The target was a MarR family transcriptional regulator from Acetobacteraceae.

Target sequence: MTASAKRNNAETPKRTSRPDDSAPLVLQAFLPYRLSVVTEAVSGLFASRYQERFGISIAEWRVVAVVGEHVTQTTQEVIERTGMDRVRVSRAVIRLSDKGLLDRQPHPRDQRAQILRLTRQGQAIYRQIVPLAWELEAALAGALTDAERRQLDNILDKIGQRAKEIASGE

Starting nanobody, numbered sequentially along the chain: QVQLQESGGGLVQAGGSLRLSCVASGRPVSELTNVWFRQAPGKERKFVAAIMNERTFYAESVKGRFTISRDNAKNTVHLQMNSLKPEDTAVYYCHSPDSERRRTYWGKGTQVTVSS

Modelled complex:
Amino acid sequence: MTASAKRNNAETPKRTSRPDDSAPLVLQAFLPYRLSVVTEAVSGLFASRYQERFGISIAEWRVVAVVGEHVTQTTQEVIERTGMDRVRVSRAVIRLSDKGLLDRQPHPRDQRAQILRLTRQGQAIYRQIVPLAWELEAALAGALTDAERRQLDNILDKIGQRAKEIASGE
Amino acid sequence: QVQLQESGGGLVQAGGSLRLSCVASGRPVSELTNVWFRQAPGKERKFVAAIMNERTFYAESVKGRFTISRDNAKNTVHLQMNSLKPEDTAVYYCHSPDSERRRTYWGKGTQVTVSS
């Protein structure tokens, strides 16, 4: 029996305040840092598979993935679906267009919007990457039970939504 | 919310055929990406075939032998497996990523065994 019912009467020692006594951030327990470390590890796996083989960056892959999943996408839809800022999306779109992987056309009802579509070459790249991406996701998920996967999906949604609310002042 | 149930596995001789089915509930299969994976003993899950927005994708090892299709009326995805080889022996899983809901769904799998 290791659980003791011993009464804890221990008095916390009084501490003298000092100018250099601050509450340091414990980075290894700081949730945003932990999320970023995991994100970089996962993104590194994708980068190693796609950039060296296909000559596209992770930002470019995300654009290809979003546009390839649908027939067409606007630039704004790509921003929303990837979570990348407009500048990063715009640069990726330009680089993909320069590589002959993506076409851009003016939106028929909004001249400031562009409609994005994969070229034939872009579709060929997409077809090669998609199975690799699904296999990588399955490999990562293999460390999780079904219950843990469902919980993770819910947690990611909650944190993502909360971050959006804080950013917009809601 | 989305549930996937595989069927059609079994024991078959090399050179034979099987047809796997995956019945979906909770959403129309026409609105989902539908993927088949397989897992041989002691191995990682491997991509087999997918159907997304009427486009089909196949692993190189199964091209020309396997065909994925969709029956929207029965809310079912099929994998027709022809010219089966002993190396096709695995548990086959139906999988459906749903980007609109940011969720993924897996079936429990169906065993396929191809004997020499």

Every structure and binding outcome described here was computed rather than measured.

The first variant carried Thr33→Ile in CDR1, where the threonine packed against the target's Trp134. In the computational screen, the edit was predicted to leave binding essentially unchanged, and it was not kept. Isoleucine lay against the same ring, suggesting that either branched side chain could supply this contact.

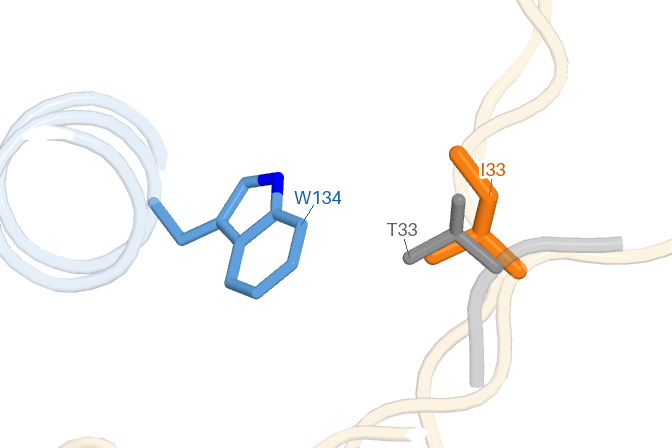
Thr33→Ile beside Trp134, with the old side chain in gray, the new one in orange and target residues in blue. Here and below, any dashes link polar atoms that lie close in one sampled model; the description keeps to bonds found in a majority of the models.

Arg55→Gln altered a CDR2 residue that hydrogen-bonded to the backbone of the target's Gly68. With this edit included, the binder was predicted to outbind the starting sequence, and it became the working design. Glutamine kept that bond and added another to the target's Arg127. Removing a positive charge from beside that arginine may itself have been favorable.

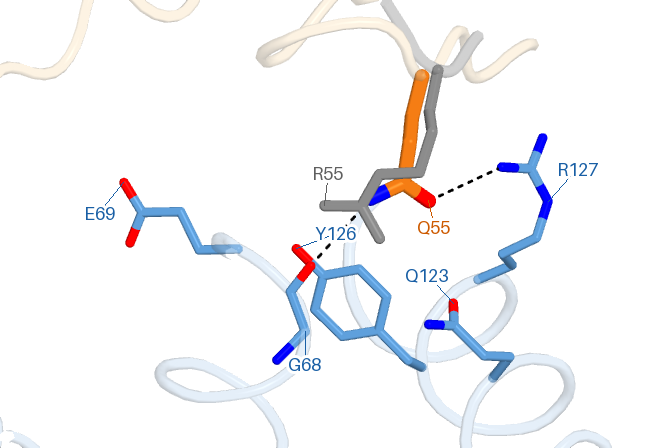
Arg55→Gln with the target's Gly68, Glu69, Gln123, Tyr126 and Arg127.

Arg103→Leu replaced a CDR3 arginine that packed on the target's Asp153, hydrogen-bonded to Asn154 and formed a salt bridge with Asp157. Against the working design, the variant was predicted to be a poorer binder and was discarded. Leucine retained only the packing, while the binder's Arg102 lost its own bridge to Asp157 and lay near the target's like-charged Lys164. A hydrocarbon side chain probably suited this acidic patch poorly.

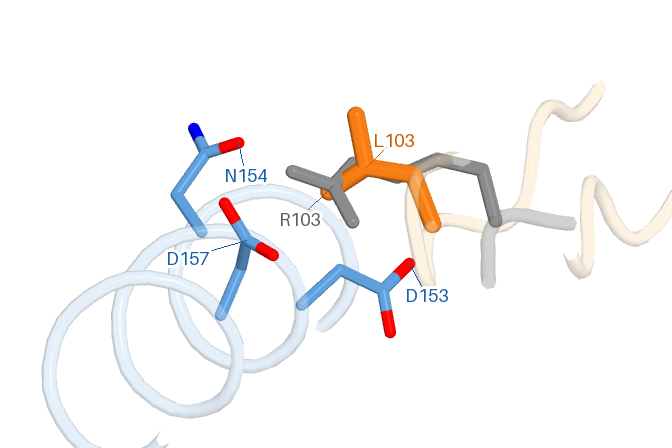
Arg103→Leu with the target's Asp153, Asn154 and Asp157.

Val35→Phe enlarged a CDR1 side chain resting on the target's Trp134. In the predictions it looked like a step backward, and valine stayed. Phenylalanine still touched the tryptophan and the binder's Pro97 gained contact, but Thr33, Phe47 and Ala50 all lost theirs. The bulkier ring appeared to crowd a site formed by several binder residues together.

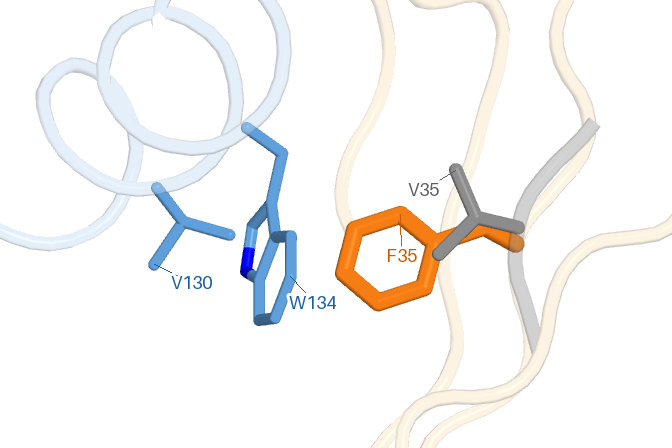
Val35→Phe with the target's Val130 and Trp134.

Asn53→Gln lengthened a CDR2 side chain that hydrogen-bonded to the backbone of the target's Glu69. When the edit was applied, predicted binding stayed about flat, and asparagine was retained. Glutamine only grazed Glu69, which implied that the lost bond had contributed little.

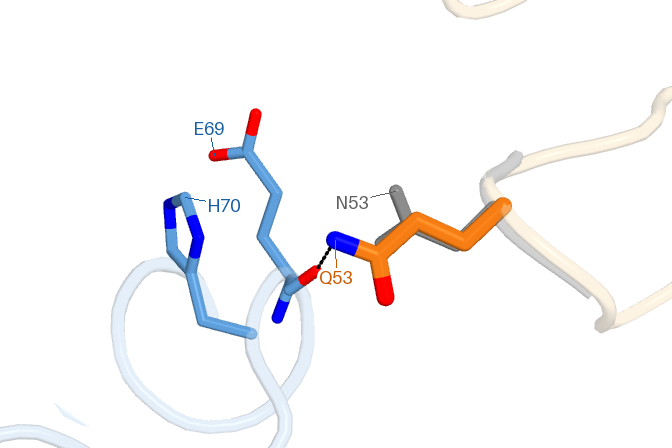
Asn53→Gln with the target's Glu69 and His70.

Met52→Leu/Gln55→Glu changed two CDR2 residues, the methionine packed on the target's Trp134 and the glutamine bonded to Gly68 and Arg127. The screen predicted weaker binding, and the pair was dropped. Leu52 no longer reached the tryptophan, and Glu55 exchanged both hydrogen bonds for a salt bridge with Arg127. Lost packing may have outweighed the new charge pair, although the two effects could not be separated.

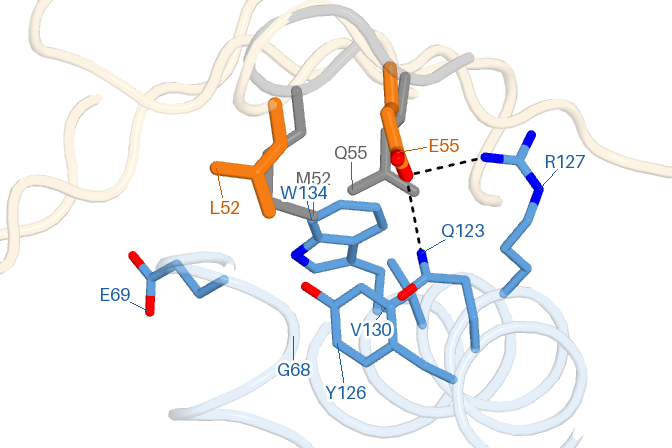
Met52→Leu/Gln55→Glu with target residues including Gly68, Arg127 and Trp134.

Gln55→Thr shortened the side chain bonded to the target's Gly68 and Arg127. With threonine in place, the binder was expected to track the working design closely, and glutamine remained. Both bonds disappeared, while the binder's Ser99 gained one to the target's Glu69. The earlier benefit at position 55 may therefore have owed more to losing arginine than to glutamine's bonds.

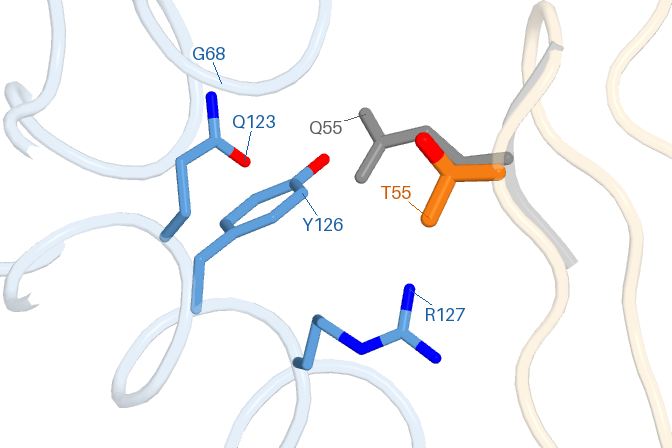
Gln55→Thr with the target's Gly68, Gln123, Tyr126 and Arg127.

Asn53→Val removed the amide that bonded to the backbone of the target's Glu69. Relative to the working design, predicted binding was about the same, so the edit was not adopted. Valine made scant contact with Glu69, and the binder's Pro97 gained packing on the target's Trp134 as Ala50 lost it. The hydrogen bond again appeared dispensable.

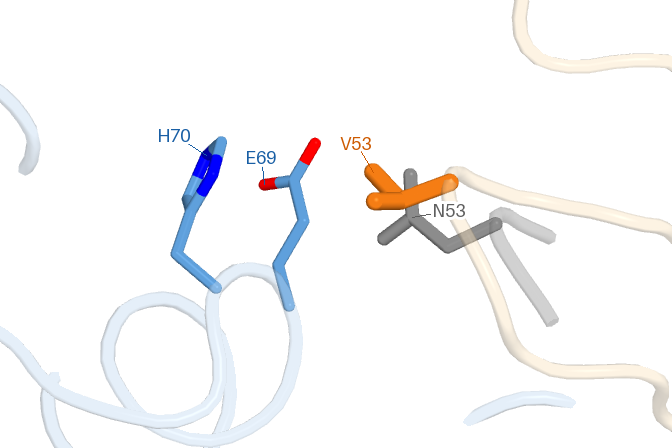
Asn53→Val with the target's Glu69 and His70.

Met52→Asn/Arg103→Lys replaced the methionine on the target's Trp134 and the arginine engaging Asp153, Asn154 and Asp157. The modelled variant looked like a setback and was rejected. Asn52 left the tryptophan, and Lys103 kept only the bond to Asn154, despite its positive charge. A new salt bridge from the binder's Glu100 to the target's Arg81 evidently did not compensate. Either edit, or both, could have been responsible.

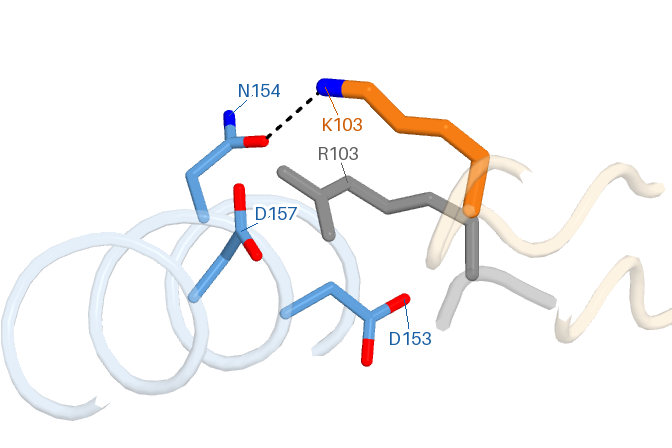
Arg103→Lys with the target's Asp153, Asn154 and Asp157.

Thr56→Tyr altered a CDR2 residue whose backbone hydrogen-bonded to the target's Arg127. Once the edit was applied, predicted binding rose, and the variant became the working design. The backbone bond persisted, and the binder's Met52 gained packing on the target's Val130. Tyrosine made no new contact itself, so it may have acted indirectly, by adjusting how the loop sat.

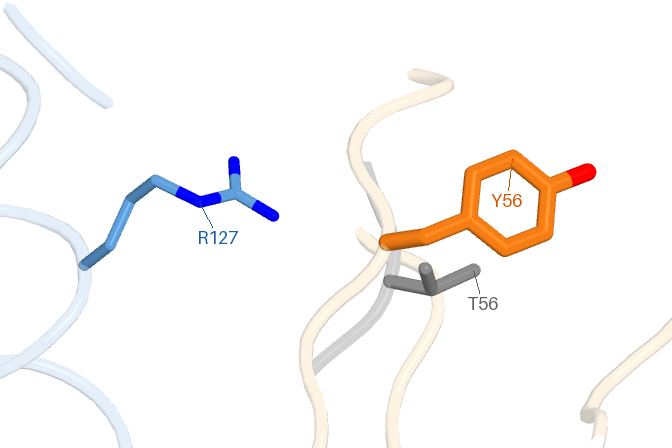
Thr56→Tyr beside the target's Arg127.

Val35→Tyr/Arg102→Gly changed the valine on the target's Trp134 and the CDR3 arginine paired with Asp157. In the screen, the combination was predicted to weaken binding severely, and it was discarded. No reliable binding arrangement emerged, so the contacts could not explain the result. Crowding at position 35, as inferred for phenylalanine, and removal of a salt bridge were both plausible causes.

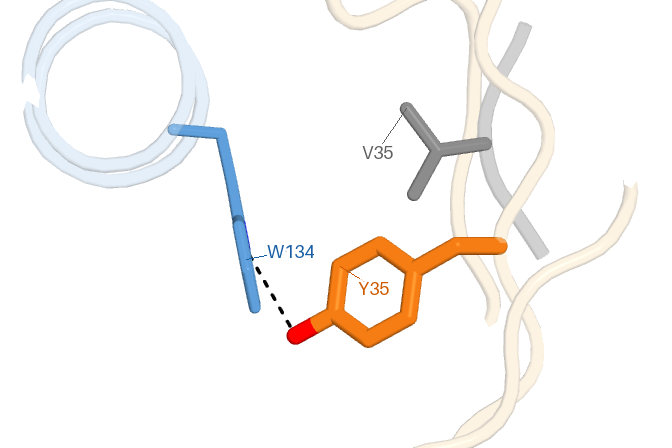
Val35→Tyr beside the target's Trp134.

Phe57→Arg replaced a CDR2 ring that packed across the target's Tyr126, Arg127, Val130 and Pro131. With arginine included, the binder was predicted to fall far short of the working design, and phenylalanine stayed. Arginine merely brushed Arg127, and the binder also lost the Tyr56 backbone bond and the packing of Met52 on Val130 and Phe37 on Ala138. A largely nonpolar surface bordered by a positive charge was probably a poor setting for another cation.

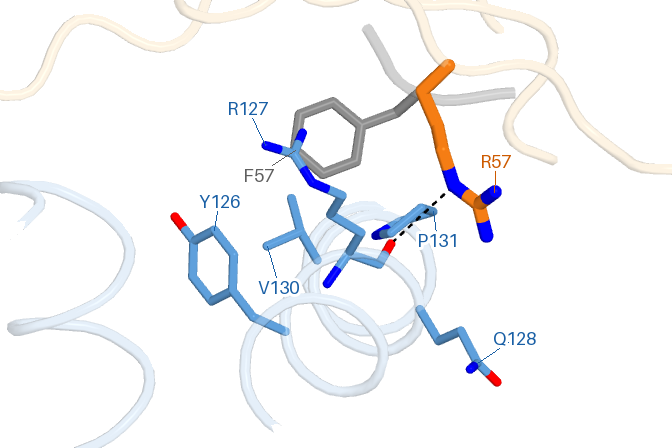
Phe57→Arg with the target's Tyr126, Arg127, Gln128, Val130 and Pro131.

Asn53→Asp/Arg103→Lys changed the asparagine bonded to the target's Glu69 backbone and the arginine contacting Asp153, Asn154 and Asp157. Against the working design, this was predicted to be a far poorer binder, and neither edit was kept. Asp53 lost the backbone bond, and Lys103 again held only Asn154. Because neutral replacements at position 53 had been tolerated, repulsion from Glu69 may have compounded the loss of the salt bridge, though neither edit was tested alone.

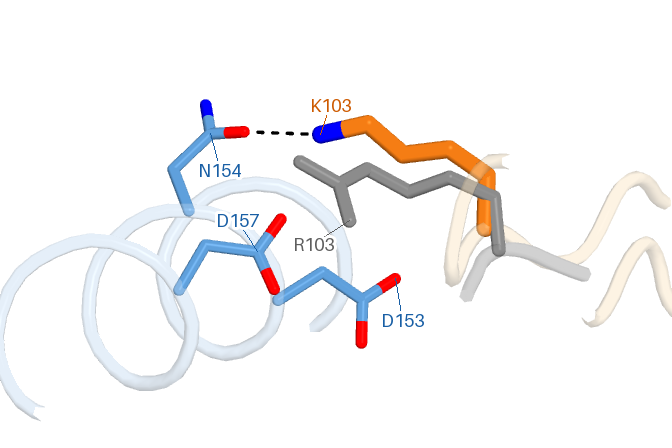
Arg103→Lys with the target's Asp153, Asn154 and Asp157.

Pro97→Arg/Ser99→Gly altered two CDR3 residues that had only marginal contact with the target's Trp134 and Glu69, respectively. In the predictions the pair looked like an improvement, and it became the working design. Arg97 packed on Trp134 and formed a salt bridge with the target's Glu137, while Gly99 made no lasting contact. Arginine's long, charged side chain suited an aromatic ring next to an acid, but this variant alone could not divide the credit.

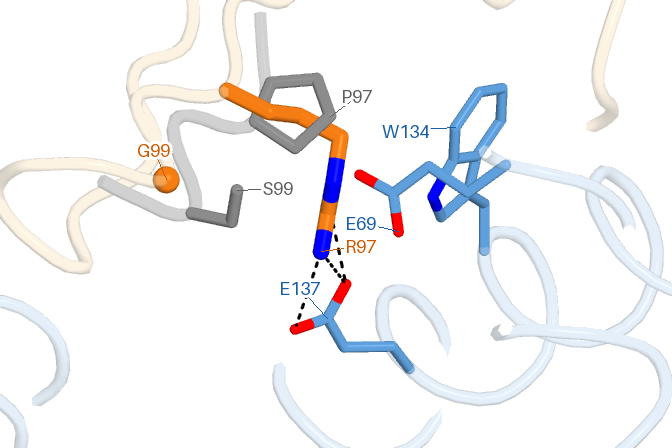
Pro97→Arg/Ser99→Gly with the target's Glu69, Trp134 and Glu137.

Gln55→Leu removed an amide that by then bonded to the target's Gln123 and Arg127 and the Gly68 backbone. When the edit was made, predicted binding held roughly level, and glutamine was retained. Leucine made only faint contacts and none of these bonds. As with threonine, a neutral side chain seemed sufficient here.

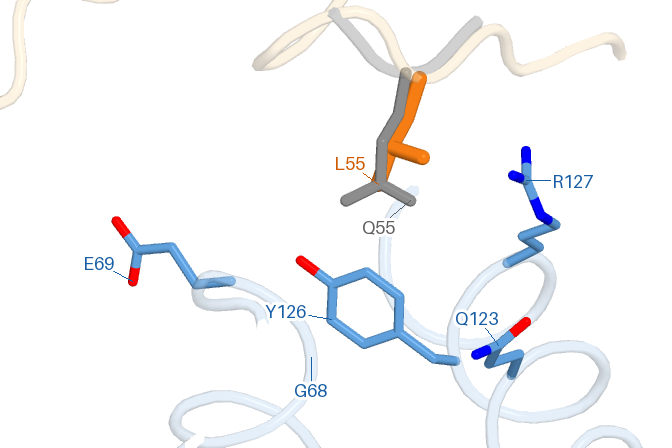
Gln55→Leu with the target's Gly68, Glu69, Gln123, Tyr126 and Arg127.

Ala50→Leu enlarged a small CDR2 residue lying against the target's Trp134. The screen predicted weaker binding, and alanine stayed. Leucine touched the ring, but the binder's Phe47 and Met52 no longer did, and Gln55 lost its bond to the target's Arg127. As at position 35, added bulk apparently displaced neighboring contacts.

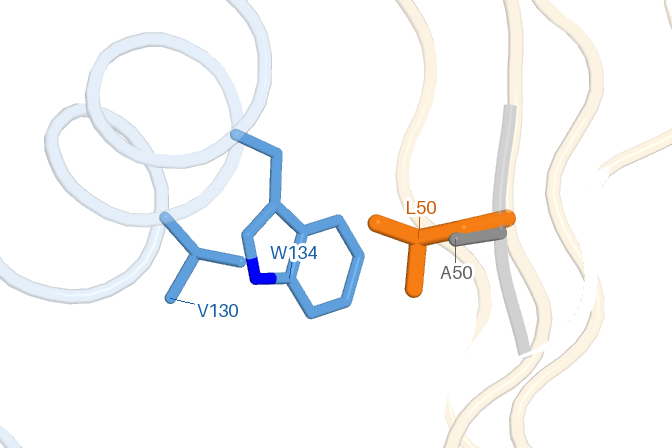
Ala50→Leu with the target's Val130 and Trp134.

Arg97→Gly removed the side chain that packed on the target's Trp134 and paired with Glu137. With glycine present, the binder was expected to underperform the working design, and arginine was kept. Both contacts vanished, and gains by the binder's Phe37, Phe57 and Thr104 did not offset them. With Gly99 present in both designs, this comparison supported a contribution from Arg97 itself.

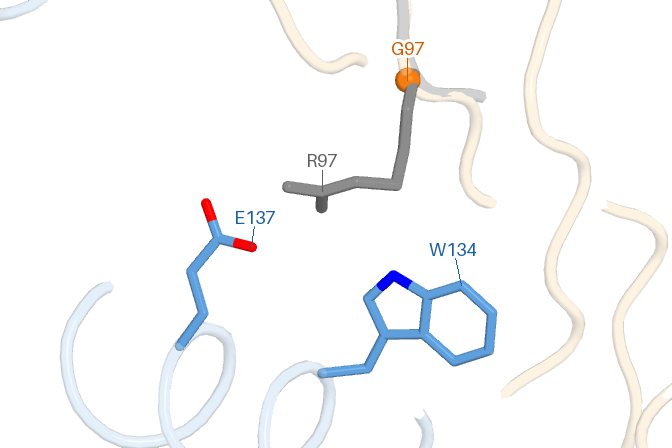
Arg97→Gly with the target's Trp134 and Glu137.

Tyr56→Leu changed the residue whose backbone bonded to the target's Arg127. Compared with the working design, predicted binding was essentially unchanged, and tyrosine remained. Leucine preserved the bond, so an aromatic ring seemed unnecessary. The contacts did not establish why these larger residues suited the position better than threonine.

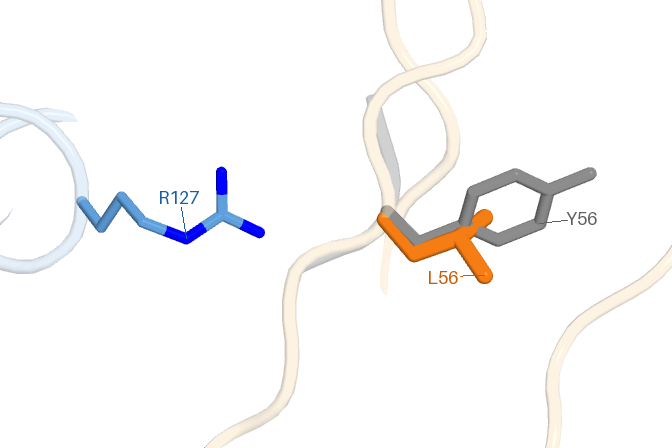
Tyr56→Leu beside the target's Arg127.

The best design overall carried Arg55→Gln/Thr56→Tyr/Pro97→Arg/Ser99→Gly. It was predicted to bind far better than the starting nanobody, with a confidently modelled interface.

Final sequence: QVQLQESGGGLVQAGGSLRLSCVASGRPVSELTNVWFRQAPGKERKFVAAIMNEQYFYAESVKGRFTISRDNAKNTVHLQMNSLKPEDTAVYYCHSRDGERRRTYWGKGTQVTVSS

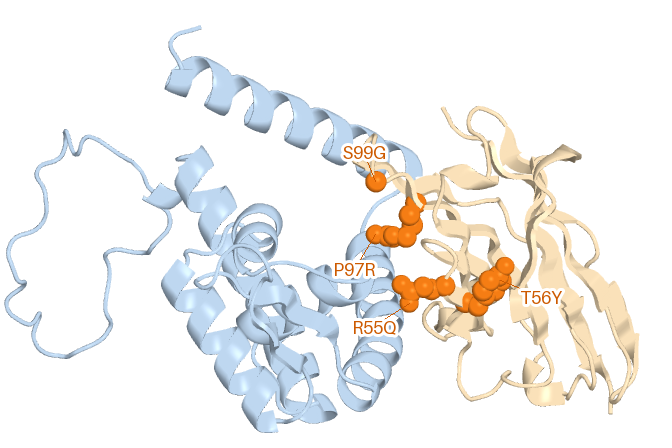
The final complex, with the target in pale blue, the binder in pale orange and side chains that differ from the start as orange spheres.

Taken together, the predictions favored a binder that enclosed the target's Trp134 without crowding it. That meant small side chains at binder positions 35 and 50, threonine or isoleucine at 33, and probably methionine at 52, alongside the framework residues Phe37 and Phe47, which were never varied. Phe57 covered the adjacent surface from Tyr126 to Pro131. Positive charge was favored opposite the target's acids, with Arg97 at Glu137 and Arg103 at Asp157, supported in the model by Arg102 at Asp157 and Lys46 at Glu135. Positions 53 and 55 accepted several neutral residues, and position 56 accepted tyrosine or leucine. The predictions argued against added bulk at 35 or 50, arginine at 55 or 57 near the target's Arg127, and loss of the arginines at 97 or 103. On the weaker evidence of paired edits, they also disfavored lysine at 103 and an acid at 53.